A site that combines an open β-strand edge, exposed hydrophobic side chains, several histidines and an acidic helix poses a mixed chemical problem. A binder has to cover the greasy surface while replacing the hydrogen bonds that nearby polar groups would otherwise make with water. Here the site belonged to a bacterial MobA/MobL family protein, and the partner was a 63-residue minibinder.

Target sequence: MARHSFIQMSKLPNVKGRISYITSHARQEVLEDFTEEFHRRYGVECVSALHHNKRKTNYHIHLIFSERKLLPEPDIKRATRSVFYDETGKRVRTKKEITGEDGQIRKGCTVIKKGEVYESHLFTVKDDKFKSEPFLREVKEIYTDLINRHISDPEQQLKVFDKNSVYLPTKKIGKNNPKAAEIEADNTARQEWNRTADMALLSGISEAKILEVKQTEIHEKA

Starting binder: QKKKNEIEIYIYNSDKPRRYVIVDDDDDDDDDDVVRKIILEEFEELLEETEKEVREALKKLLR

Every structure and outcome here was computed rather than measured, with binding predicted from how a model rated the interface.

The starting binder used two surfaces. Its first strand paired with the target's backbone at Ser48 and Leu50, setting binder Tyr10 and Tyr12 against the acidic helix. Its long helix lay across target Phe6, His62 and Ile64 and ran on toward Leu122 and Phe123. Each mutant was made from the best binder so far, called the baseline, and compared with it.

The first mutant combined Arg36 to Asp, Ile39 to Leu and Lys59 to Phe, and predicted binding was improved. Binder Ile39 had touched target Phe6 and Ile64; leucine kept both and also reached Val47, Ser48, Ala49, His62 and Leu63. Binder Asp36 retained arginine's contacts with target Phe6 and Gln8 and added a hydrogen bond to His62, while position 59 stayed off the interface. Fuller packing and the new bond probably helped, although their shares could not be separated. All three changes entered the baseline.

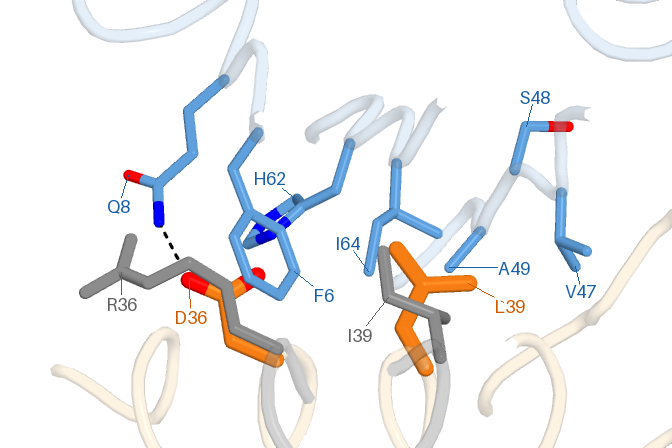
Ile39 to Leu and Arg36 to Asp, with old side chains gray, new ones orange and target residues, including Phe6, Gln8, His62 and Ile64, blue. Only one of the repeated predictions is pictured each time, with dashes for its possible hydrogen bonds; the text goes by what most predictions agree on, which may be fewer bonds.

Val35 to Tyr with Leu40 to Ser ranked far worse, and the binder could no longer be placed reliably. Binder Val35 had rested against target His51 and His62, and Leu40 against target His4 and Ile64. Tyrosine may have been too large for valine's space, while serine would have offered little hydrophobic cover.

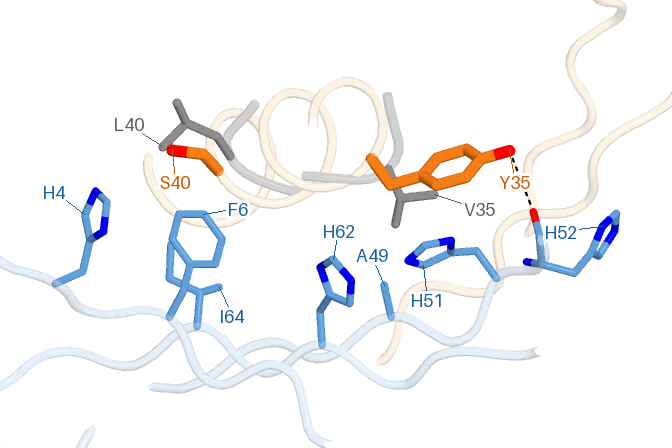
Val35 to Tyr and Leu40 to Ser near target His4, His51, His62 and Ile64.

Ile9 to Lys and Asp28 to Asn were predicted to diminish binding. The binder shifted, Lys9 lost isoleucine's packing against target His51, and residue 28 lost a backbone hydrogen bond to target Lys54. Replacing a strand-favoring hydrophobic residue with a flexible, charged one may have loosened the first strand.

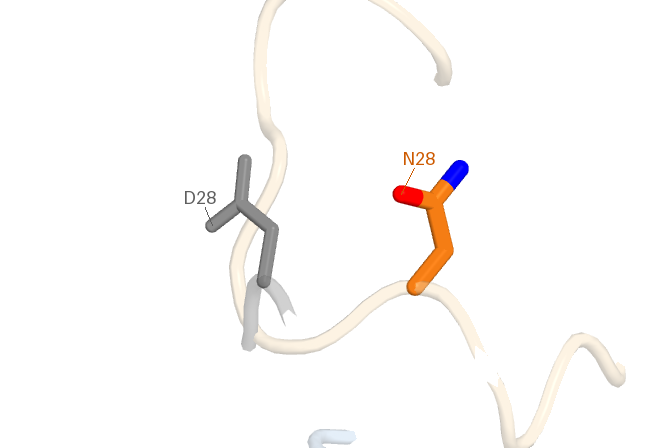
Asp28 to Asn, with the earlier binder overlaid on the mutant's pose.

Asp36 to Glu with Arg55 to Asn left predicted binding essentially unchanged. The longer acid still contacted target Phe6 and hydrogen-bonded to His62, though no longer to Gln8. Binder Asn55 gave up arginine's contact with target Leu122. Neither lost interaction appeared essential, and the baseline was retained.

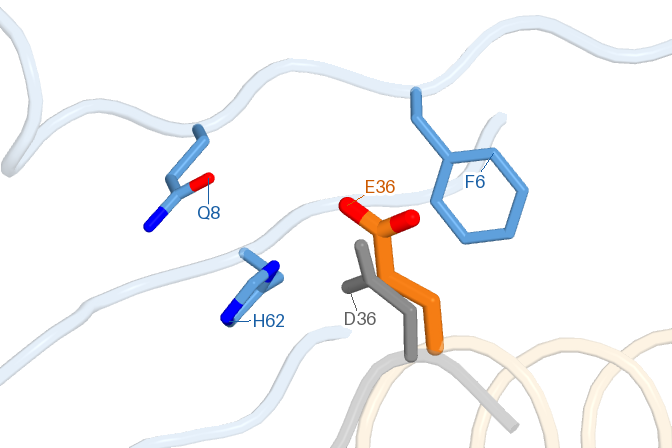
Asp36 to Glu beside target Phe6, Gln8 and His62.

Val35 to Phe and Glu51 to Lys were expected to reduce affinity sharply. No dependable complex emerged. In the baseline, binder Glu51 lay against target Phe123, and Val35 against target His51 and His62. A second aromatic ring at position 35 again suggested crowding, but the charge reversal could also have contributed.

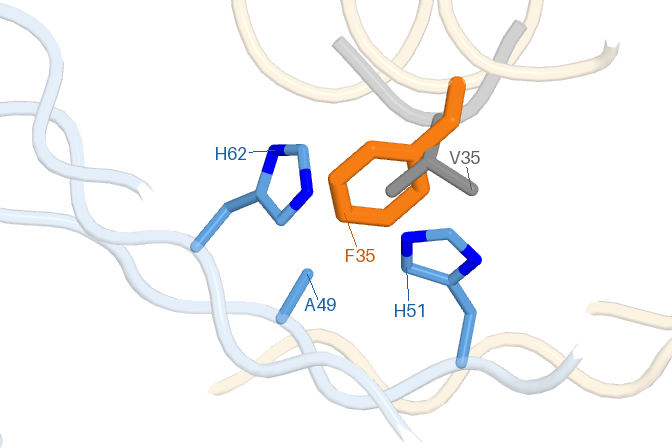
Val35 to Phe beside target Ala49, His51 and His62.

The mutant carrying Asp32 to Leu, Leu39 to Gly and Phe43 to Tyr ranked far worse, with no trustworthy binding geometry. Leucine could not reproduce binder Asp32's hydrogen bonds to target His51 and His62. Glycine removed a well-packed side chain and tends to destabilize helices, and tyrosine added a hydroxyl to a ring that had lain against target Val47, Ile64 and Phe65. Any of these could have been costly.

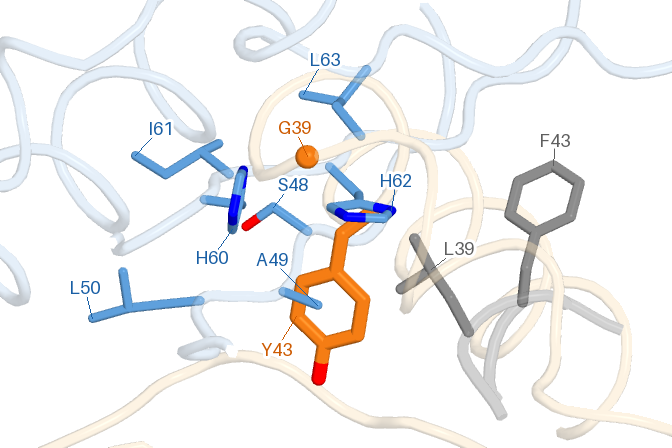
Phe43 to Tyr and Leu39 to Gly, overlaid on the baseline pose near target Ser48, Ala49, His62 and Leu63.

With Leu39 to Ala and Leu40 to Met, predicted binding was reduced. Binder Met40 preserved the contacts with target His4 and Ile64, whereas Ala39 reached only Ile64 out of the broad target patch that leucine had covered. Since alanine suits a helix well, lost packing was the likelier explanation.

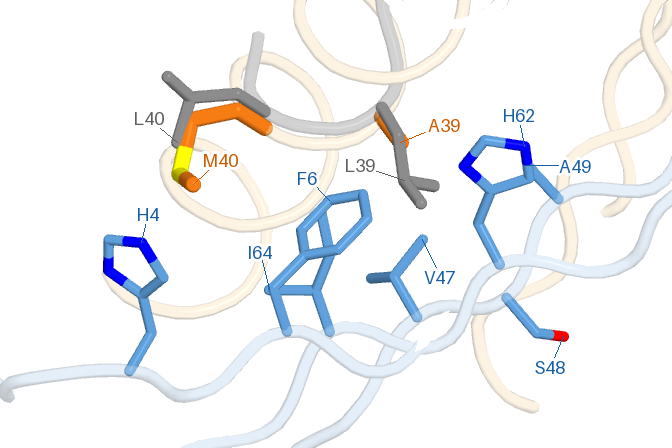
Leu39 to Ala and Leu40 to Met among target His4, Phe6, Val47 and Ile64.

Val35 to His, Asp36 to Phe and Leu61 to Trp were predicted to diminish binding greatly. The binder's placement became uncertain, so only the old contacts offered clues. Histidine put another ring where valine had met target His51 and His62, and phenylalanine could not hydrogen-bond to target Gln8 or His62. Binder Leu61 had made no consistent contact.

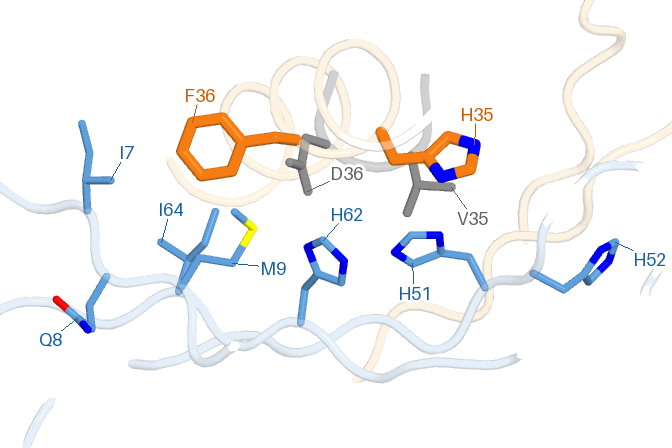
Asp36 to Phe and Val35 to His near target Gln8, His51 and His62.

Lys2 to Glu together with Leu39 to Asp ranked far worse and yielded no convincing complex. Binder Lys2 had only grazed target Lys56, whereas Leu39 had sat among target Phe6, Val47 and Ile64. Burying a carboxylate there would strip away its water with little compensation, making position 39 the stronger suspect.

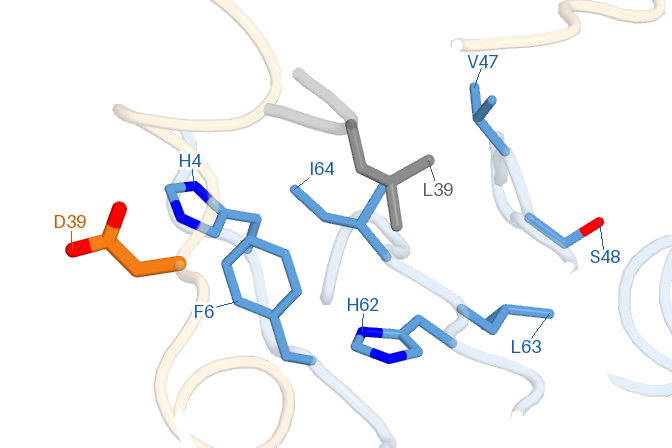
Leu39 to Asp, overlaid on the baseline pose near target Phe6, Val47, His62 and Ile64.

Predicted binding fell steeply with Asp36 to Asn, Leu39 to Tyr and Phe43 to Leu.

Hmm

The three changes left the binder without a reliable position. Tyrosine may have overfilled the space beside target Phe6 and Ala49, while leucine at 43 offered less surface to target Ile64 and Phe65. Asparagine also removed a charge beside target His62, so no single cause could be assigned.

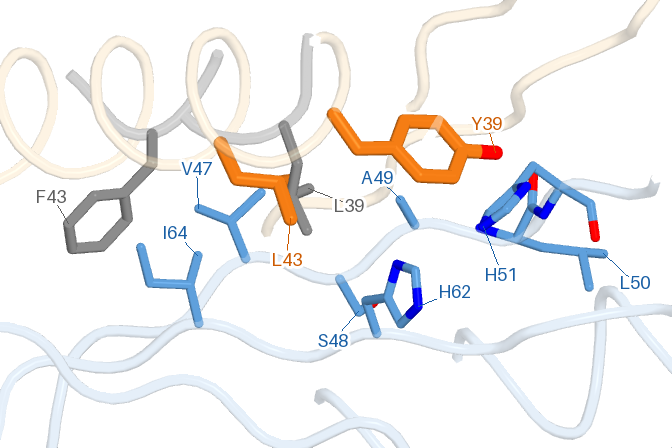
Leu39 to Tyr and Phe43 to Leu near target Val47, Ala49, His62 and Ile64.

Asp29 to Glu and Leu47 to Met were predicted to boost binding. Binder Met47 kept leucine's contact with target Glu45 and extended to Phe123, an aromatic partner that suits methionine's flexible thioether. Binder Glu29 lost aspartate's loop contacts, including a salt bridge to target Arg55, while elsewhere binder Arg18 gained one with target Glu32. The gains apparently outweighed the losses, and both changes were carried forward.

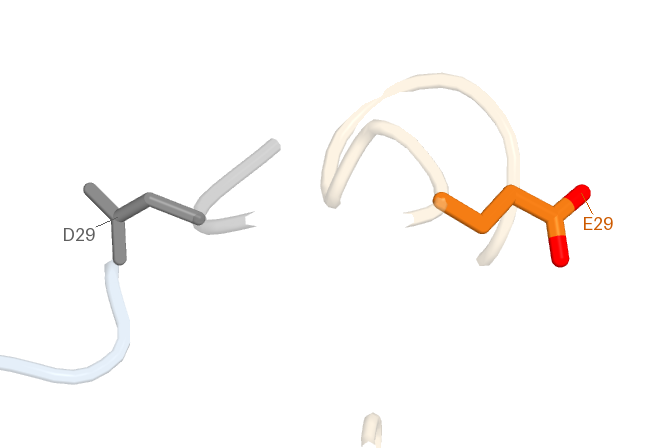
Asp29 to Glu, with the earlier binder overlaid on the mutant's pose.

Asp31 to Pro with Leu40 to Glu ranked about level with the baseline and was not adopted. Binder residue 31 only brushed target His51 in either form, and proline is often tolerated near the start of a helix. Binder Glu40 lost contact with target Ile64 but hydrogen-bonded to His4, plausibly an even exchange.

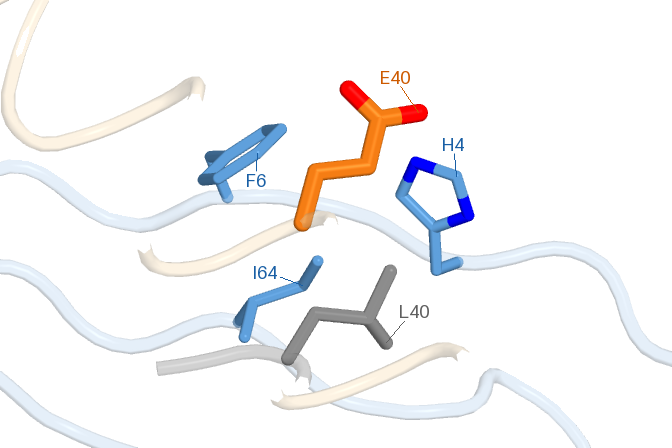
Leu40 to Glu beside target His4, Phe6 and Ile64.

Glu8 to Lys and Pro17 to Lys were expected to enhance affinity. Their own contacts did not explain this: binder residue 8 kept its backbone hydrogen bond to target His52, and residue 17 still had no stable partner. Nearby, however, binder Ser14 gained packing against target His39 and a hydrogen bond to Glu45, and binder Tyr12 gained a backbone hydrogen bond to target Ser48. Removing proline or adding positive charge may have helped the strands settle. Both lysines joined the baseline.

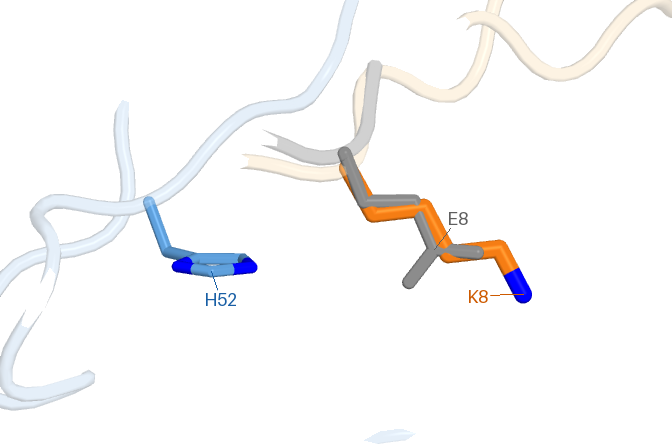
Glu8 to Lys beside target His52.

Tyr10 to Lys with Ser14 to Thr ranked worse. Binder Tyr10 had lain against target Gln28, Leu31 and Glu32 and hydrogen-bonded to that glutamate. Lysine lost these contacts, although it kept the backbone pairing with target Leu50 and packed against it. Binder Thr14 reproduced serine's contacts, so the missing ring was the visible loss, but a subtler cost from threonine remained possible.

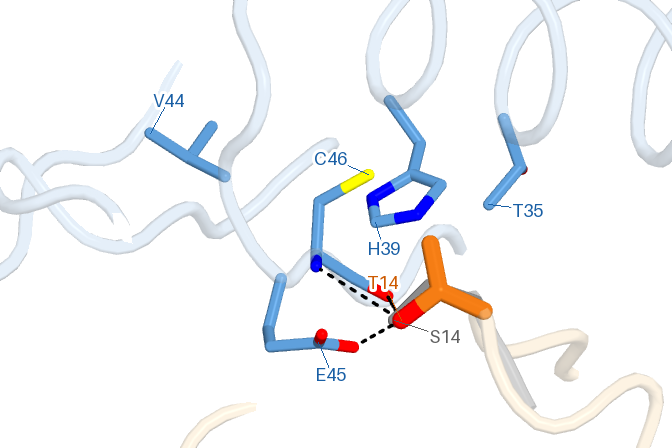
Ser14 to Thr near target His39, Glu45 and Cys46.

For Tyr10 to Lys paired with Tyr12 to Val, predicted binding was greatly reduced. Binder Tyr12 had covered target Glu32, Thr35 and Glu36 and hydrogen-bonded to Glu36. In the mutant the binder moved, and neither new residue held a lasting contact, even through its backbone. The two rings may together have kept the strand seated.

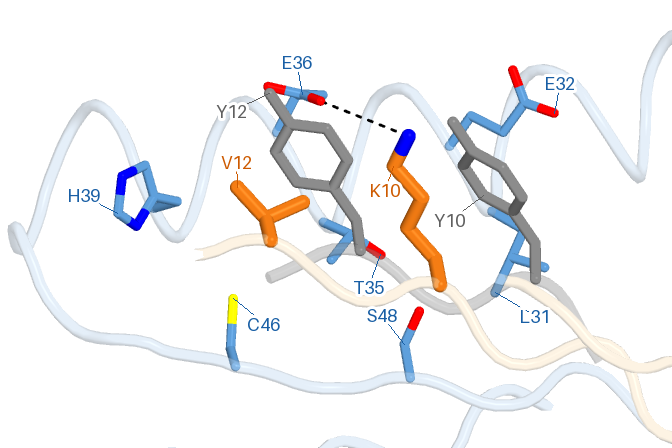
Tyr12 to Val and Tyr10 to Lys near target Leu31, Glu32, Thr35 and Glu36, with the earlier binder overlaid on the mutant's pose.

Asn5 to Lys, Tyr10 to Lys and Thr50 to Val ranked far worse. Here binder Lys10 lost the backbone pairing with target Leu50 as well as the ring's contacts. Binder residue 5 lost a glancing touch with target Lys54, while Val50 packed more closely against target Glu45 and Leu70. Weaker strand pairing may have outweighed that gain.

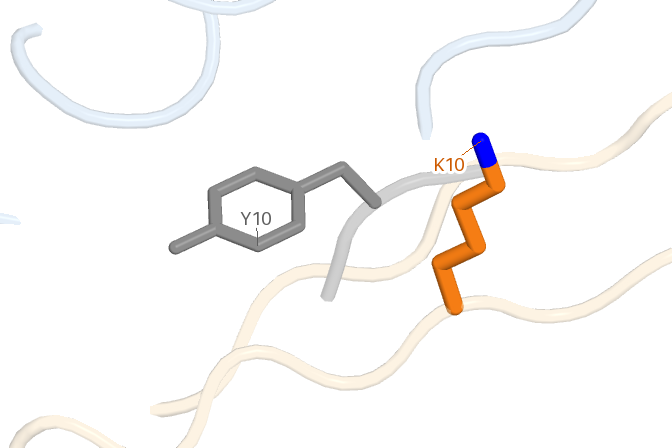
Tyr10 to Lys, with the earlier binder overlaid on the mutant's pose.

Ile11 to Lys and Tyr12 to Val were expected to reduce affinity substantially. Binder Lys11 packed against target Val47, but the strand had slipped: binder Val12 paired with target Cys46 instead of Ser48, and binder Lys8 replaced Tyr10 opposite target Leu50. Backbone hydrogen bonds can form in several registers, so the original side chains probably helped select the more favorable one.

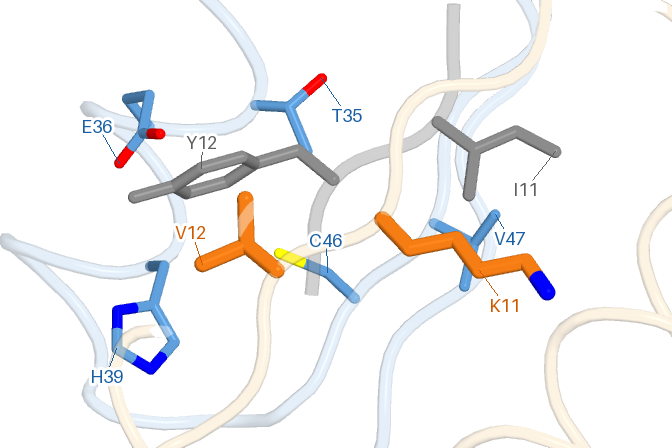
Tyr12 to Val and Ile11 to Lys near target Thr35, Glu36, Cys46 and Val47, with the earlier binder overlaid on the mutant's pose.

Tyr10 to Lys with Leu40 to Glu left predicted binding about the same, and the baseline stood. Binder Lys10 again lost the contacts with the target helix but stayed paired with target Leu50, while Glu40 packed against target His4 and Ile64. Tyr10 was therefore replaceable in at least one setting. The contacts did not clearly explain why this mutant fared better than the one combining Lys10 with Thr14.

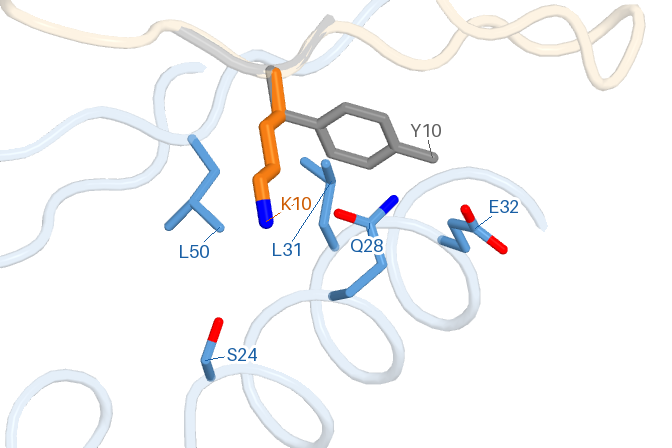
Tyr10 to Lys near target Gln28, Leu31, Glu32 and Leu50.

The best design overall ranked far better than the start. It carried Glu8 to Lys, Pro17 to Lys, Asp29 to Glu, Arg36 to Asp, Ile39 to Leu, Leu47 to Met and Lys59 to Phe, and its interface was predicted with confidence.

Final binder: QKKKNEIKIYIYNSDKKRRYVIVDDDDDEDDDDVVDKILLEEFEELMEETEKEVREALFKLLR

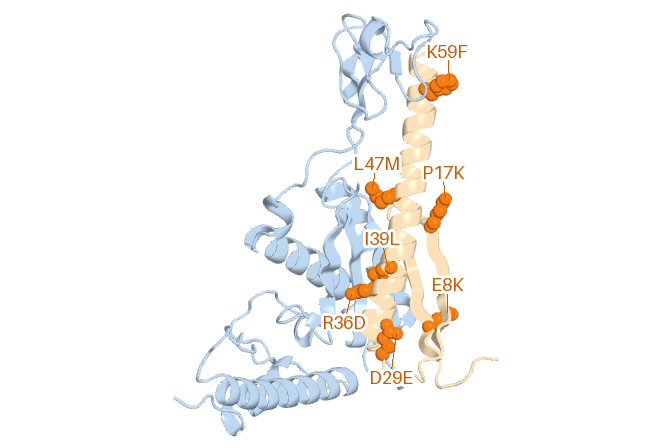
The final complex, with the target pale blue, the binder pale orange and side chains that differ from the start as orange spheres.

Against this target, the predictions favored a helix with closely fitted hydrophobic side chains: compact Val35 against target His51 and His62, Leu39 among target Phe6, Val47 and Ile64, Phe43 alongside it, and Met47 reaching target Phe123. Binder Asp32 and Asp36 supplied hydrogen bonds around target His62, and glutamate was tolerated at binder positions 36 and 40. Mutants with a ring at 35, or a tiny, charged or aromatic residue at 39, all ranked lower, although each carried other changes.

The predictions also favored a strand held in register with target Cys46, Ser48 and Leu50, with isoleucines at binder positions 9 and 11, Tyr12 against the acidic helix and Ser14 bonding to target Glu45. Tyrosine was the safer choice at binder position 10. The changes to avoid on this strand were those that accompanied a shifted pose: lysine at 9 or 11, and valine in place of Tyr12.